# Nanobody substitutions against Osmia odorant-binding protein 5

The starting design is a 120-residue nanobody that rests its three CDR loops on a largely helical surface of odorant-binding protein 5 from Osmia. All structures and binding effects here come from computation, and it would take experiments to confirm them.

Target sequence: MAVAINAEPDDVYLDLMKDQLIHCAKKNGLTEKTPKEIFYNELERGEEKASCLVECTMKLRSFIKDSKINLDNVQEFLKIVHADEPDLLKQKQKTAVDCFDKVKDIDGCKMAFSYVKCFMEN

Starting nanobody: EVQLAESGGGLVEPGGSLRLSCAASGRTSGIYAMGWGRQAPGKQRELVATISLRGTTKYVDSVKGRFTISRDNAKNTVYLQMNSLKPEDTAVYYCNAKLIPPDFTKTDSWGQGTQVTVSS

Backbone model:
């Protein structure tokens, strides 16, 4: 199979970002943790290394610009991933905006981690 | 950049079967859909089958029920099983990958093509 067939939306996002996740894991000293471990087992702990892996990954995917979430790029990404699922697309786009509002007053690795955690939990 | 390598083409009698394979290599993390197009002599290339990240398949009417697209998650490989082949299926078949690169400039990538000839 050329790309993963996933029943879960989170698995699809991870597959699309895996090269960036691998690169950033090396940079942030997380070579013992898989991308899946970071997003499913480590999200609630807010560990600084995991948080900075998320920021690194989001920067490489252009989801962060000038120390802020680039909501336009997040929305374009969602439109492409969910092109065949209009109701799910609307749900994910609303979540992306709601989570953006939740992290407006923080920055850096903590902002990135909190945004992804908010998005994945809602 | 993404490289697409097709294989499995050949000469087959009407009613026969072929299985095409396409392996994606290089920077594959941005691929959100893959598919197969074909170009018959004197005609424009047409997408005949696609498969999305979530596994949704789409076919043109002329191949429905005869062609099946599938993929192998572990190998970045997509397959086209072609059954009940007809002379009008004769074409060069091209693997297609749809990408969303980090700069969000959506692009299509196409392979070099593999010839399928159906002749009695």
């Amino acid at each position: 199979m050329a790309v993963a067939i996933n029943a879960e939306p989170d698995d699809v996002y991870l597959d699309l970002m895996k090269d960036q996740l691998i690169h950033c894991a090396k940079k942030n000293g997380l070579t013992e943790k898989t991308p899946k471990e970071i997003f499913y087992n480590e999200l609630e702990r807010g560990e600084e290394k995991a948080s900075c892996l998320v920021e690194c990954t989001m920067k490489l995917r252009s989801f962060i610009k000038d120390s802020k979430i680039n909501l336009d790029n997040v929305q374009e990404f969602l439109k492409i991933v969910h092109a065949d699922e209009p109701d799910l697309l609307k749900q994910k786009q609303k979540t992306a905006v709601d989570c953006f509002d939740k992290v407006k007053d923080i920055d850096g690795c903590k902002m990135a981690f909190s945004y992804v955690k908010c998005f994945m939990e809602n | 950049e993404v490289q697409l390598a097709e294989s499995g083409g050949g000469l087959v009698e009407p009613g026969g079967s072929l299985r095409l394979s396409c392996a994606a290599s290089g920077r594959t993390s941005g691929i959100y859909a893959m598919g197969w197009g074909r170009q018959a002599p004197g005609k424009q290339r047409e997408l005949v089958a696609t498969i999305s990240l979530r596994g949704t398949t789409k076919y043109v009417d002329s191949v429905k029920g005869r062609f099946t697209i599938s993929r192998d998650n572990a190998k970045n490989t997509v397959y086209l099983q072609m059954n009940s082949l007809k002379p009008e299926d004769t074409a060069v078949y091209y693997c297609n990958a749809k990408l969303i690169p980090p700069d969000f400039t959506k692009t299509d990538s196409w392979g070099q093509g593999t010839q399928v000839t159906v002749s009695s």

Numbering runs sequentially along each chain rather than following an antibody scheme. In CDR1, Ser29 lies against the target's Lys18 and Asp19, and Tyr32 against its Ile80. In CDR2, Leu53 covers target Val12 and Leu16, while Arg54 and Lys58 form salt bridges with Glu85 and Asp84 in a target loop.

CDR3 hydrogen-bonds to target Arg61 and Ser62 through the backbones of Ile100 and Pro102. Its Ile100, Phe104 and Lys106 together cover target Phe63, Asn73, Phe77 and Ile80. Every substitution is made in the nanobody, on the incumbent, meaning the best design so far.

## Arginine 54 to leucine, threonine 56 to alanine

Predicted affinity decreases sharply with this CDR2 pair. Arg54 has a salt bridge to target Glu85 that leucine cannot make, while Thr56 only grazes target Asp84. The lost charge is a plausible cause, but the substitutions come together, and the new design's placement is too uncertain to read contacts from.

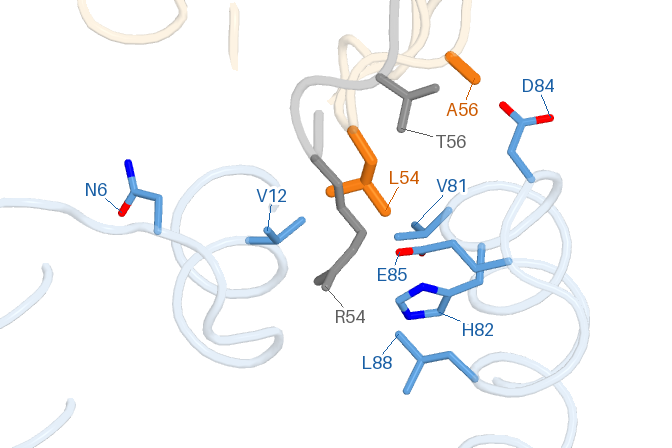
Arginine 54 to leucine and threonine 56 to alanine near target Asp84 and Glu85, with old side chains gray, new ones orange and target residues blue. Here and below, any dashes link polar atoms that lie close in one sampled model; the discussion ignores those that don't recur across predictions.

## Threonine 56 to histidine, isoleucine 100 to aspartate

This design ranks level with the incumbent and is not kept. His56 reaches the target's Asp84 and Glu85, hydrogen-bonding to the latter. Asp100 gives up packing on target Phe77 and swaps a backbone hydrogen bond to Arg61 for a salt bridge. The polar gains may offset the lost hydrophobic contact.

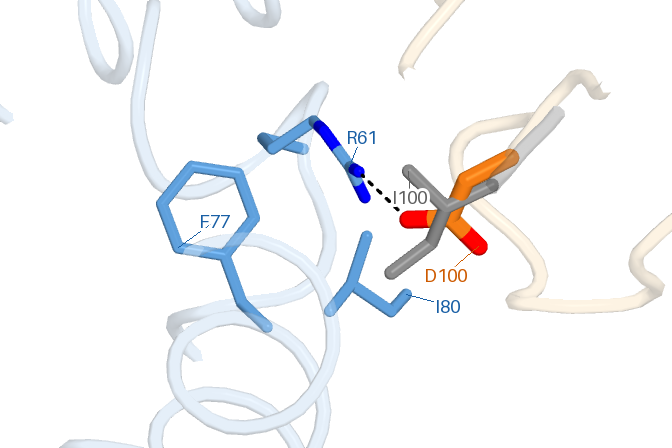
Isoleucine 100 to aspartate, with target Arg61, Phe77 and Ile80.

## Isoleucine 31 to tryptophan, tyrosine 32 to valine

The CDR1 pair scores below the incumbent, and no reliable binding pose emerges. Ile31 only brushes target Leu16, whereas Tyr32 packs against target Ile80. Valine may be too short to replace that ring, or tryptophan too bulky for position 31.

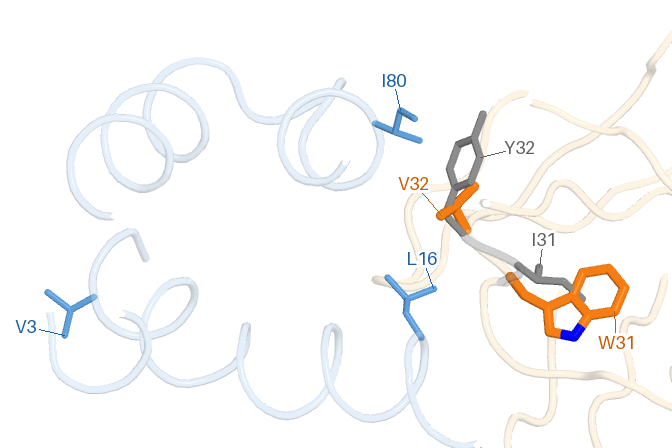
Tyrosine 32 to valine and isoleucine 31 to tryptophan, with target Leu16 and Ile80.

## Arginine 54 to glutamate

Reversing this charge decreases predicted affinity. The salt bridge to target Glu85 gives way to a close approach between like charges. Glu54 finds a hydrogen bond to target His82, and Thr56 finds one to Glu85, but these apparently cannot compensate. As a lone substitution, it shows that this acidic loop prefers arginine to an acid.

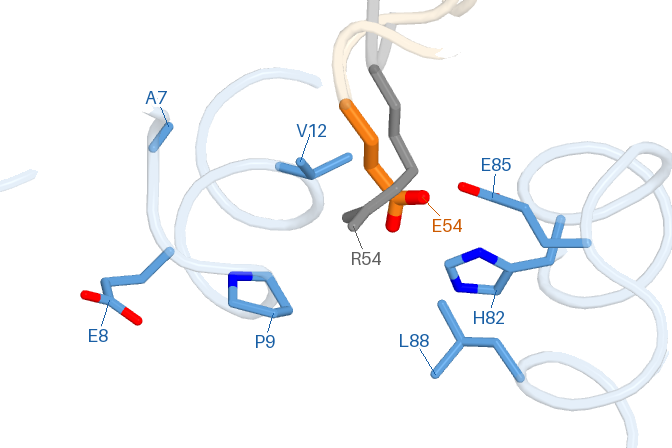
Arginine 54 to glutamate, with target His82, Glu85 and Leu88.

## Serine 52 to asparagine

Predicted affinity increases greatly, and this design becomes the incumbent. Ser52 in CDR2 hardly reaches target Asp84, but the longer asparagine donates a hydrogen bond to target Glu85.

Other binder residues gain too: Thr56 hydrogen-bonds to the same glutamate, Arg54 packs on target Leu88, and Tyr32 reaches target Leu16. The size of the gain probably reflects this wider settling, with Glu85 held from several directions.

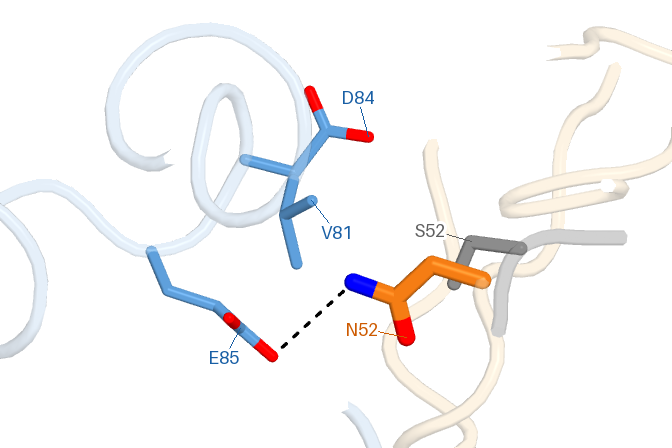
Serine 52 to asparagine, with target Val81, Asp84 and Glu85.

## Isoleucine 100 to valine, phenylalanine 104 to valine

Trimming these CDR3 side chains leaves the ranking essentially unchanged, so the incumbent stays. Val100 keeps isoleucine's contacts, and Tyr32 picks up target Val81. Val104 retains target Asn73 and adds Glu76, but loses the ring's contacts with Phe63 and Phe77. The design evidently tolerates losing the aromatic ring.

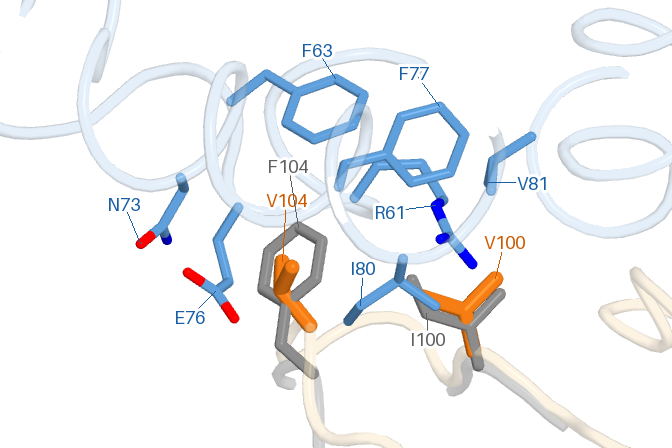
Isoleucine 100 to valine and phenylalanine 104 to valine, with target Phe63, Asn73, Glu76, Phe77 and Ile80.

## Isoleucine 100 to valine, phenylalanine 104 to leucine

This version ranks better than the incumbent and replaces it. Leu104 trades target Phe63 for Glu76 while keeping Asn73 and Phe77. Val100 again preserves its contacts and Tyr32 gains target Val81, though Thr56 slips off target Asp84 and Pro101 loses a backbone hydrogen bond to target Arg61.

Only position 104 differs from the previous design, so leucine outperforms valine in this setting, perhaps because it still reaches Phe77.

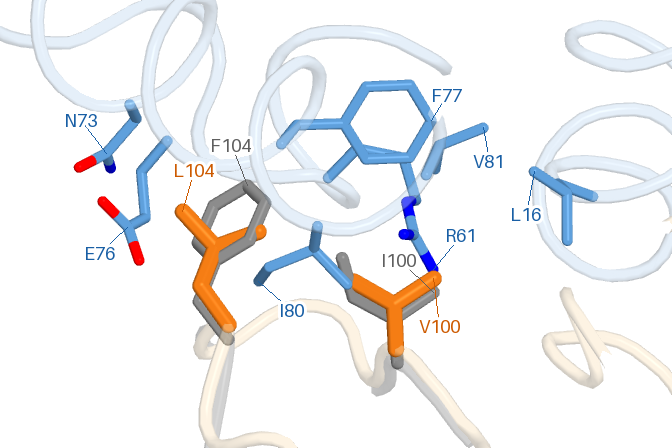
Phenylalanine 104 to leucine and isoleucine 100 to valine, with target Asn73, Glu76, Phe77 and Ile80.

## Lysine 106 to proline

Predicted affinity holds steady, and Lys106 stays. Both residues pack against target Ile80, which suggests that this CDR3 position contributes through its carbon atoms and has little use for the charge.

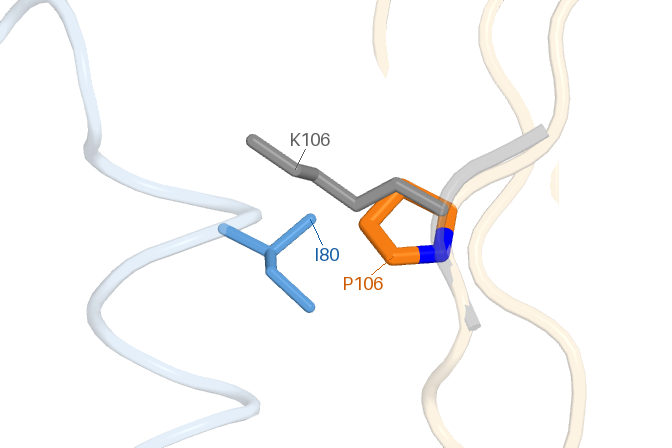
Lysine 106 to proline, beside target Ile80.

## Leucine 53 to glutamine, valine 100 to phenylalanine

The design scores far below the incumbent. Gln53 keeps target Val12 but loses Leu16, putting a polar amide on a hydrophobic patch. Phe100 has the same partners as valine, yet the binder loses Tyr32's contact with target Val81, Leu104's with Glu76, and Pro102's hydrogen bond to Ser62. The larger ring may be displacing CDR3, although either substitution could drive the drop.

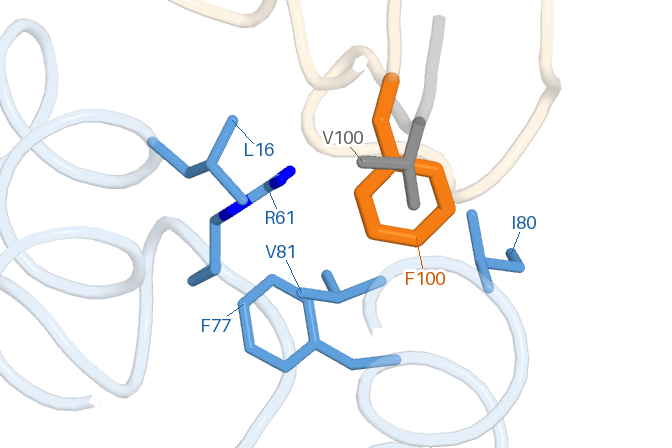
Valine 100 to phenylalanine, with target Arg61, Phe77, Ile80 and Val81.

## Isoleucine 31 to methionine, leucine 104 to serine

Together these rank worse than the incumbent. Met31, like isoleucine, only skims target Leu16. Ser104 has no lasting contact where leucine covers target Asn73, Glu76 and Phe77. Pro102's hydrogen bond to target Ser62 and Lys58's packing on target Asp84 also disappear. The small, polar serine is the likelier culprit, though it is not tested alone.

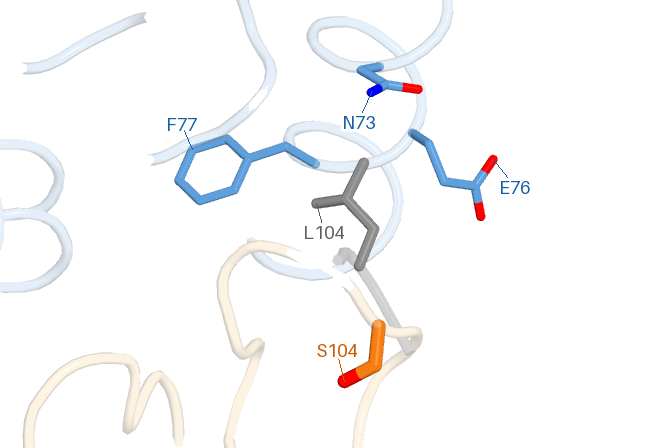
Leucine 104 to serine, with target Asn73, Glu76 and Phe77.

## Proline 101 to leucine, leucine 104 to valine

Here predicted affinity increases, and both substitutions carry forward. Leu101, like proline, makes only glancing contact with target Arg61, and Pro102 stops packing on that residue. Val104 keeps target Asn73, Glu76 and Phe77.

These contacts do not explain the gain. Removing a proline may let CDR3 adjust so that valine now reaches Phe77, but neither substitution can be credited alone.

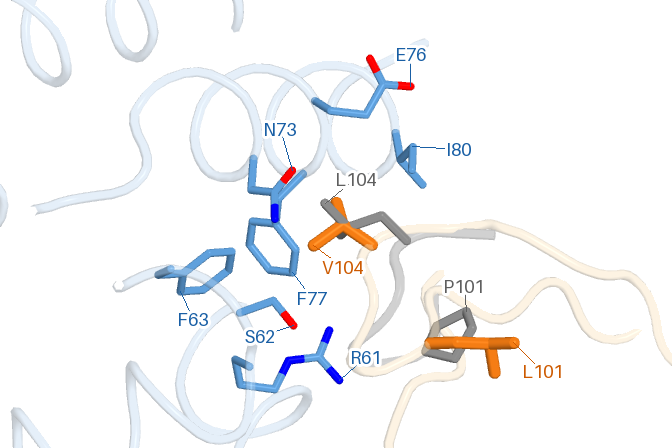
Leucine 104 to valine and proline 101 to leucine, with target Arg61, Asn73, Glu76 and Phe77.

## Serine 29 to aspartate, lysine 106 to arginine

The result scores about even with the incumbent and is set aside. Asp29 replaces serine's hydrogen bond to the backbone of target Leu16 with a salt bridge to target Arg61, while Gly30 takes up a backbone bond to Leu16. However, the new acid sits close to target Asp19, so attraction and repulsion may cancel. Arg106 rests on target Ile80 as lysine does.

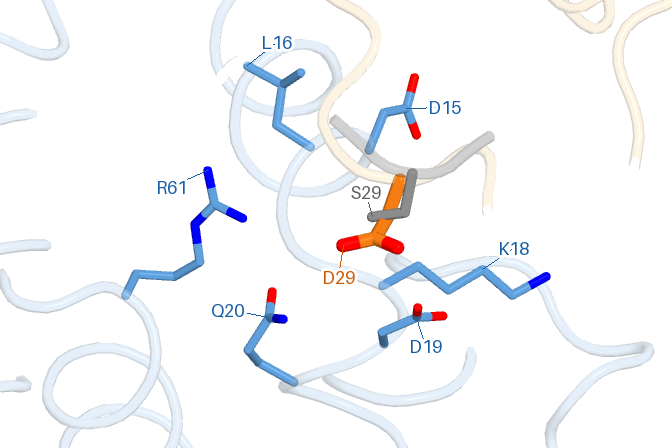
Serine 29 to aspartate, with target Leu16, Asp19 and Arg61.

## Arginine 27 to asparagine, tyrosine 32 to tryptophan

Predicted affinity barely moves, and neither CDR1 substitution is kept. Arg27 has no stable partner, and asparagine merely brushes target Asp19. Trp32 holds target Ile80 and Val81 but lets go of Leu16, so a larger aromatic seems acceptable without offering an advantage.

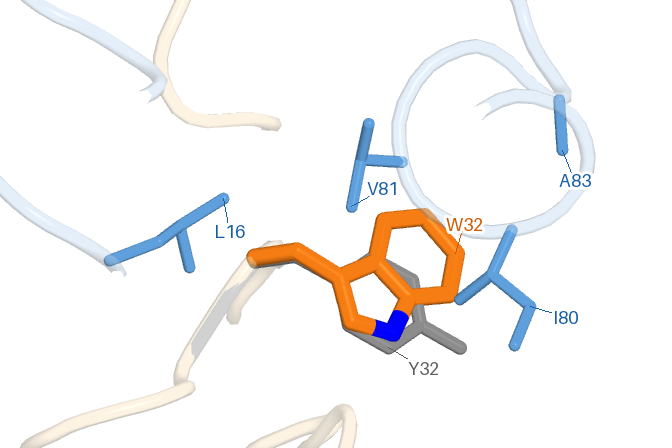
Tyrosine 32 to tryptophan, with target Leu16, Ile80 and Val81.

## Proline 102 to leucine

This design ranks alongside the incumbent, which remains in place. Leu102 preserves the backbone hydrogen bond to target Ser62 and adds packing on target Gln20 and Arg61, while Arg54 gains target Val12. Val100 loses its backbone bond to Arg61, however, which may offset the added contact.

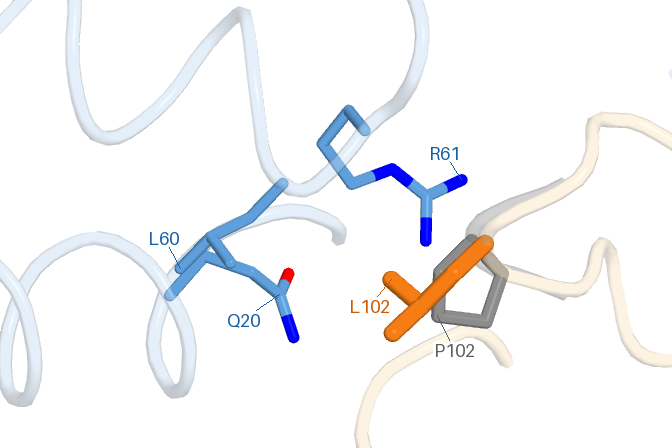
Proline 102 to leucine, with target Gln20, Leu60 and Arg61.

## Arginine 54 to lysine, valine 100 to isoleucine

Predicted affinity decreases with this conservative pair. Ile100 matches valine's contacts, and Leu101 gains a backbone bond to target Arg61. Lys54 retains the salt bridge to target Glu85 but shifts its packing from Leu88 to Val12. Asn52 and Thr56 both lose their hydrogen bonds to Glu85, and Tyr32 leaves target Val81.

Arginine's broad guanidinium group may organize this network better than lysine's amine, though Ile100 could share responsibility.

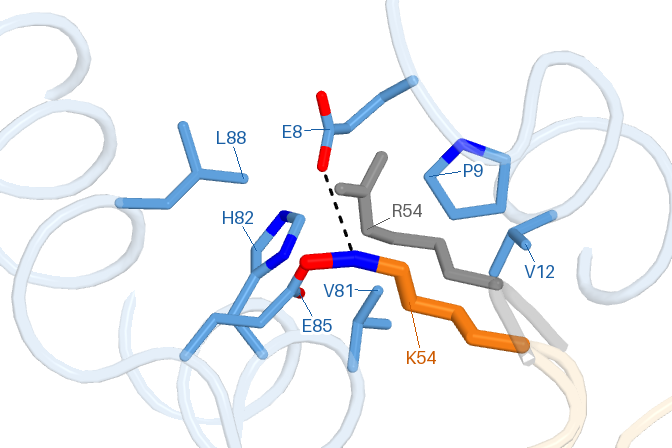
Arginine 54 to lysine, with target Val12, Glu85 and Leu88.

## Glycine 30 to tryptophan, isoleucine 31 to valine

The ranking shows no real change, and the incumbent stands. Despite its size, Trp30 only grazes target Leu16, Asp19 and Gln20, and Val31 stays as marginal as isoleucine. Ser29 moves its hydrogen bond from the Leu16 backbone to Asp19. Bulk seems to add little at this edge of CDR1.

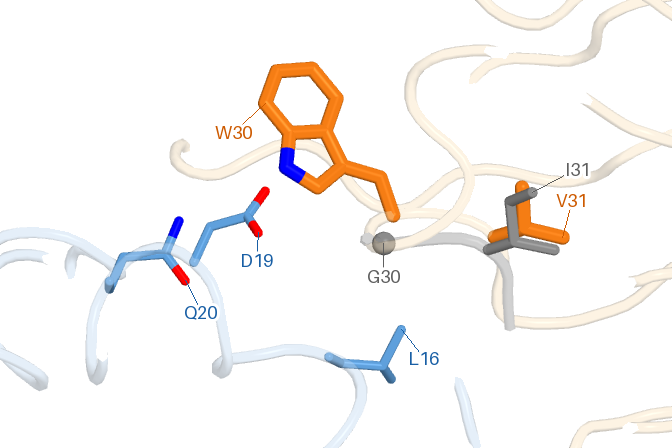
Glycine 30 to tryptophan and isoleucine 31 to valine, with target Leu16, Asp19 and Gln20.

## Asparagine 52 to lysine, valine 104 to histidine

This design ranks much worse than the incumbent. Lys52 forms a salt bridge with target Asp84 but abandons asparagine's hydrogen bond to Glu85. His104 bonds to the backbone of target Arg61 and exchanges Glu76 for Phe63. Meanwhile Arg54 loses target Leu88, and Tyr32 loses target Val81.

The new polar contacts apparently cannot repay the disruption around Glu85, the cost of placing histidine among aromatic side chains, or both.

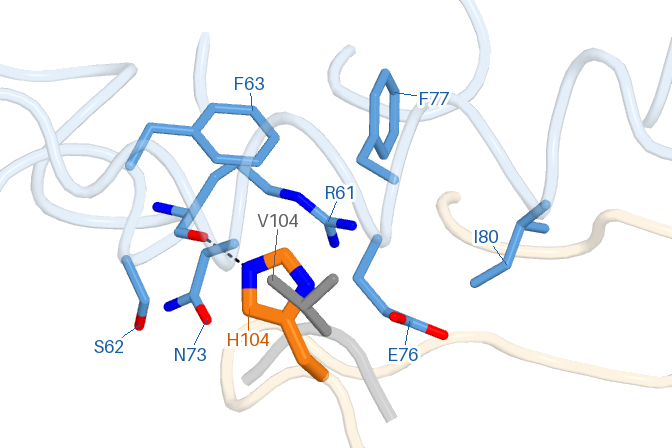
Valine 104 to histidine, with target Arg61, Phe63, Asn73 and Phe77.

## The final design

The best design carries serine 52 to asparagine, isoleucine 100 to valine, proline 101 to leucine and phenylalanine 104 to valine. It scores far above the start, and its interface is predicted with confidence.

Final nanobody: EVQLAESGGGLVEPGGSLRLSCAASGRTSGIYAMGWGRQAPGKQRELVATINLRGTTKYVDSVKGRFTISRDNAKNTVYLQMNSLKPEDTAVYYCNAKLVLPDVTKTDSWGQGTQVTVSS

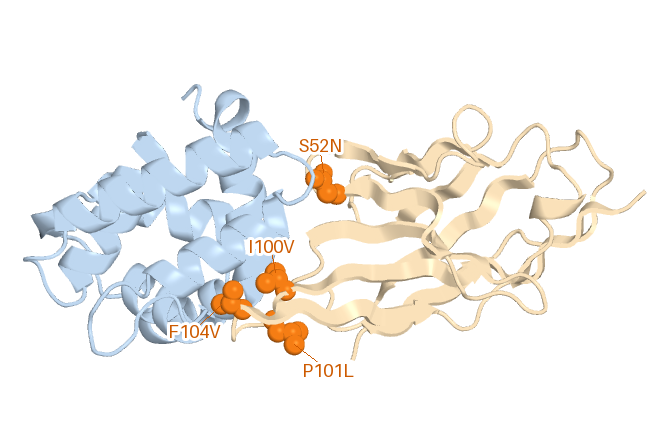
The final complex, with the target pale blue, the binder pale orange and side chains that differ from the start as orange spheres.

## What this target wants from a binder

At the target's acidic loop, the predictions favor Asn52, Arg54 and Thr56 converging on Glu85, with Lys58 paired to Asp84. Asn52 is the clearest single gain. Avoid an acid at 54, and do not assume any positive charge will serve, since designs with lysine at 52 or 54 rank worse.

On the helices, the predictions favor Leu53 over target Val12 and Leu16, and an aromatic at 32 against Ile80 and Val81. In CDR3 they favor compact aliphatic residues near target Phe77: valine at 100, and leucine or valine at 104, the latter alongside Leu101. That loop also keeps backbone hydrogen bonds to target Arg61 and Ser62.

Designs with glutamine at 53, phenylalanine at 100, or serine or histidine at 104 all score lower, though each carries another substitution. Positions 27, 29, 30, 102 and 106 tolerate the changes tried, with no predicted gain in affinity.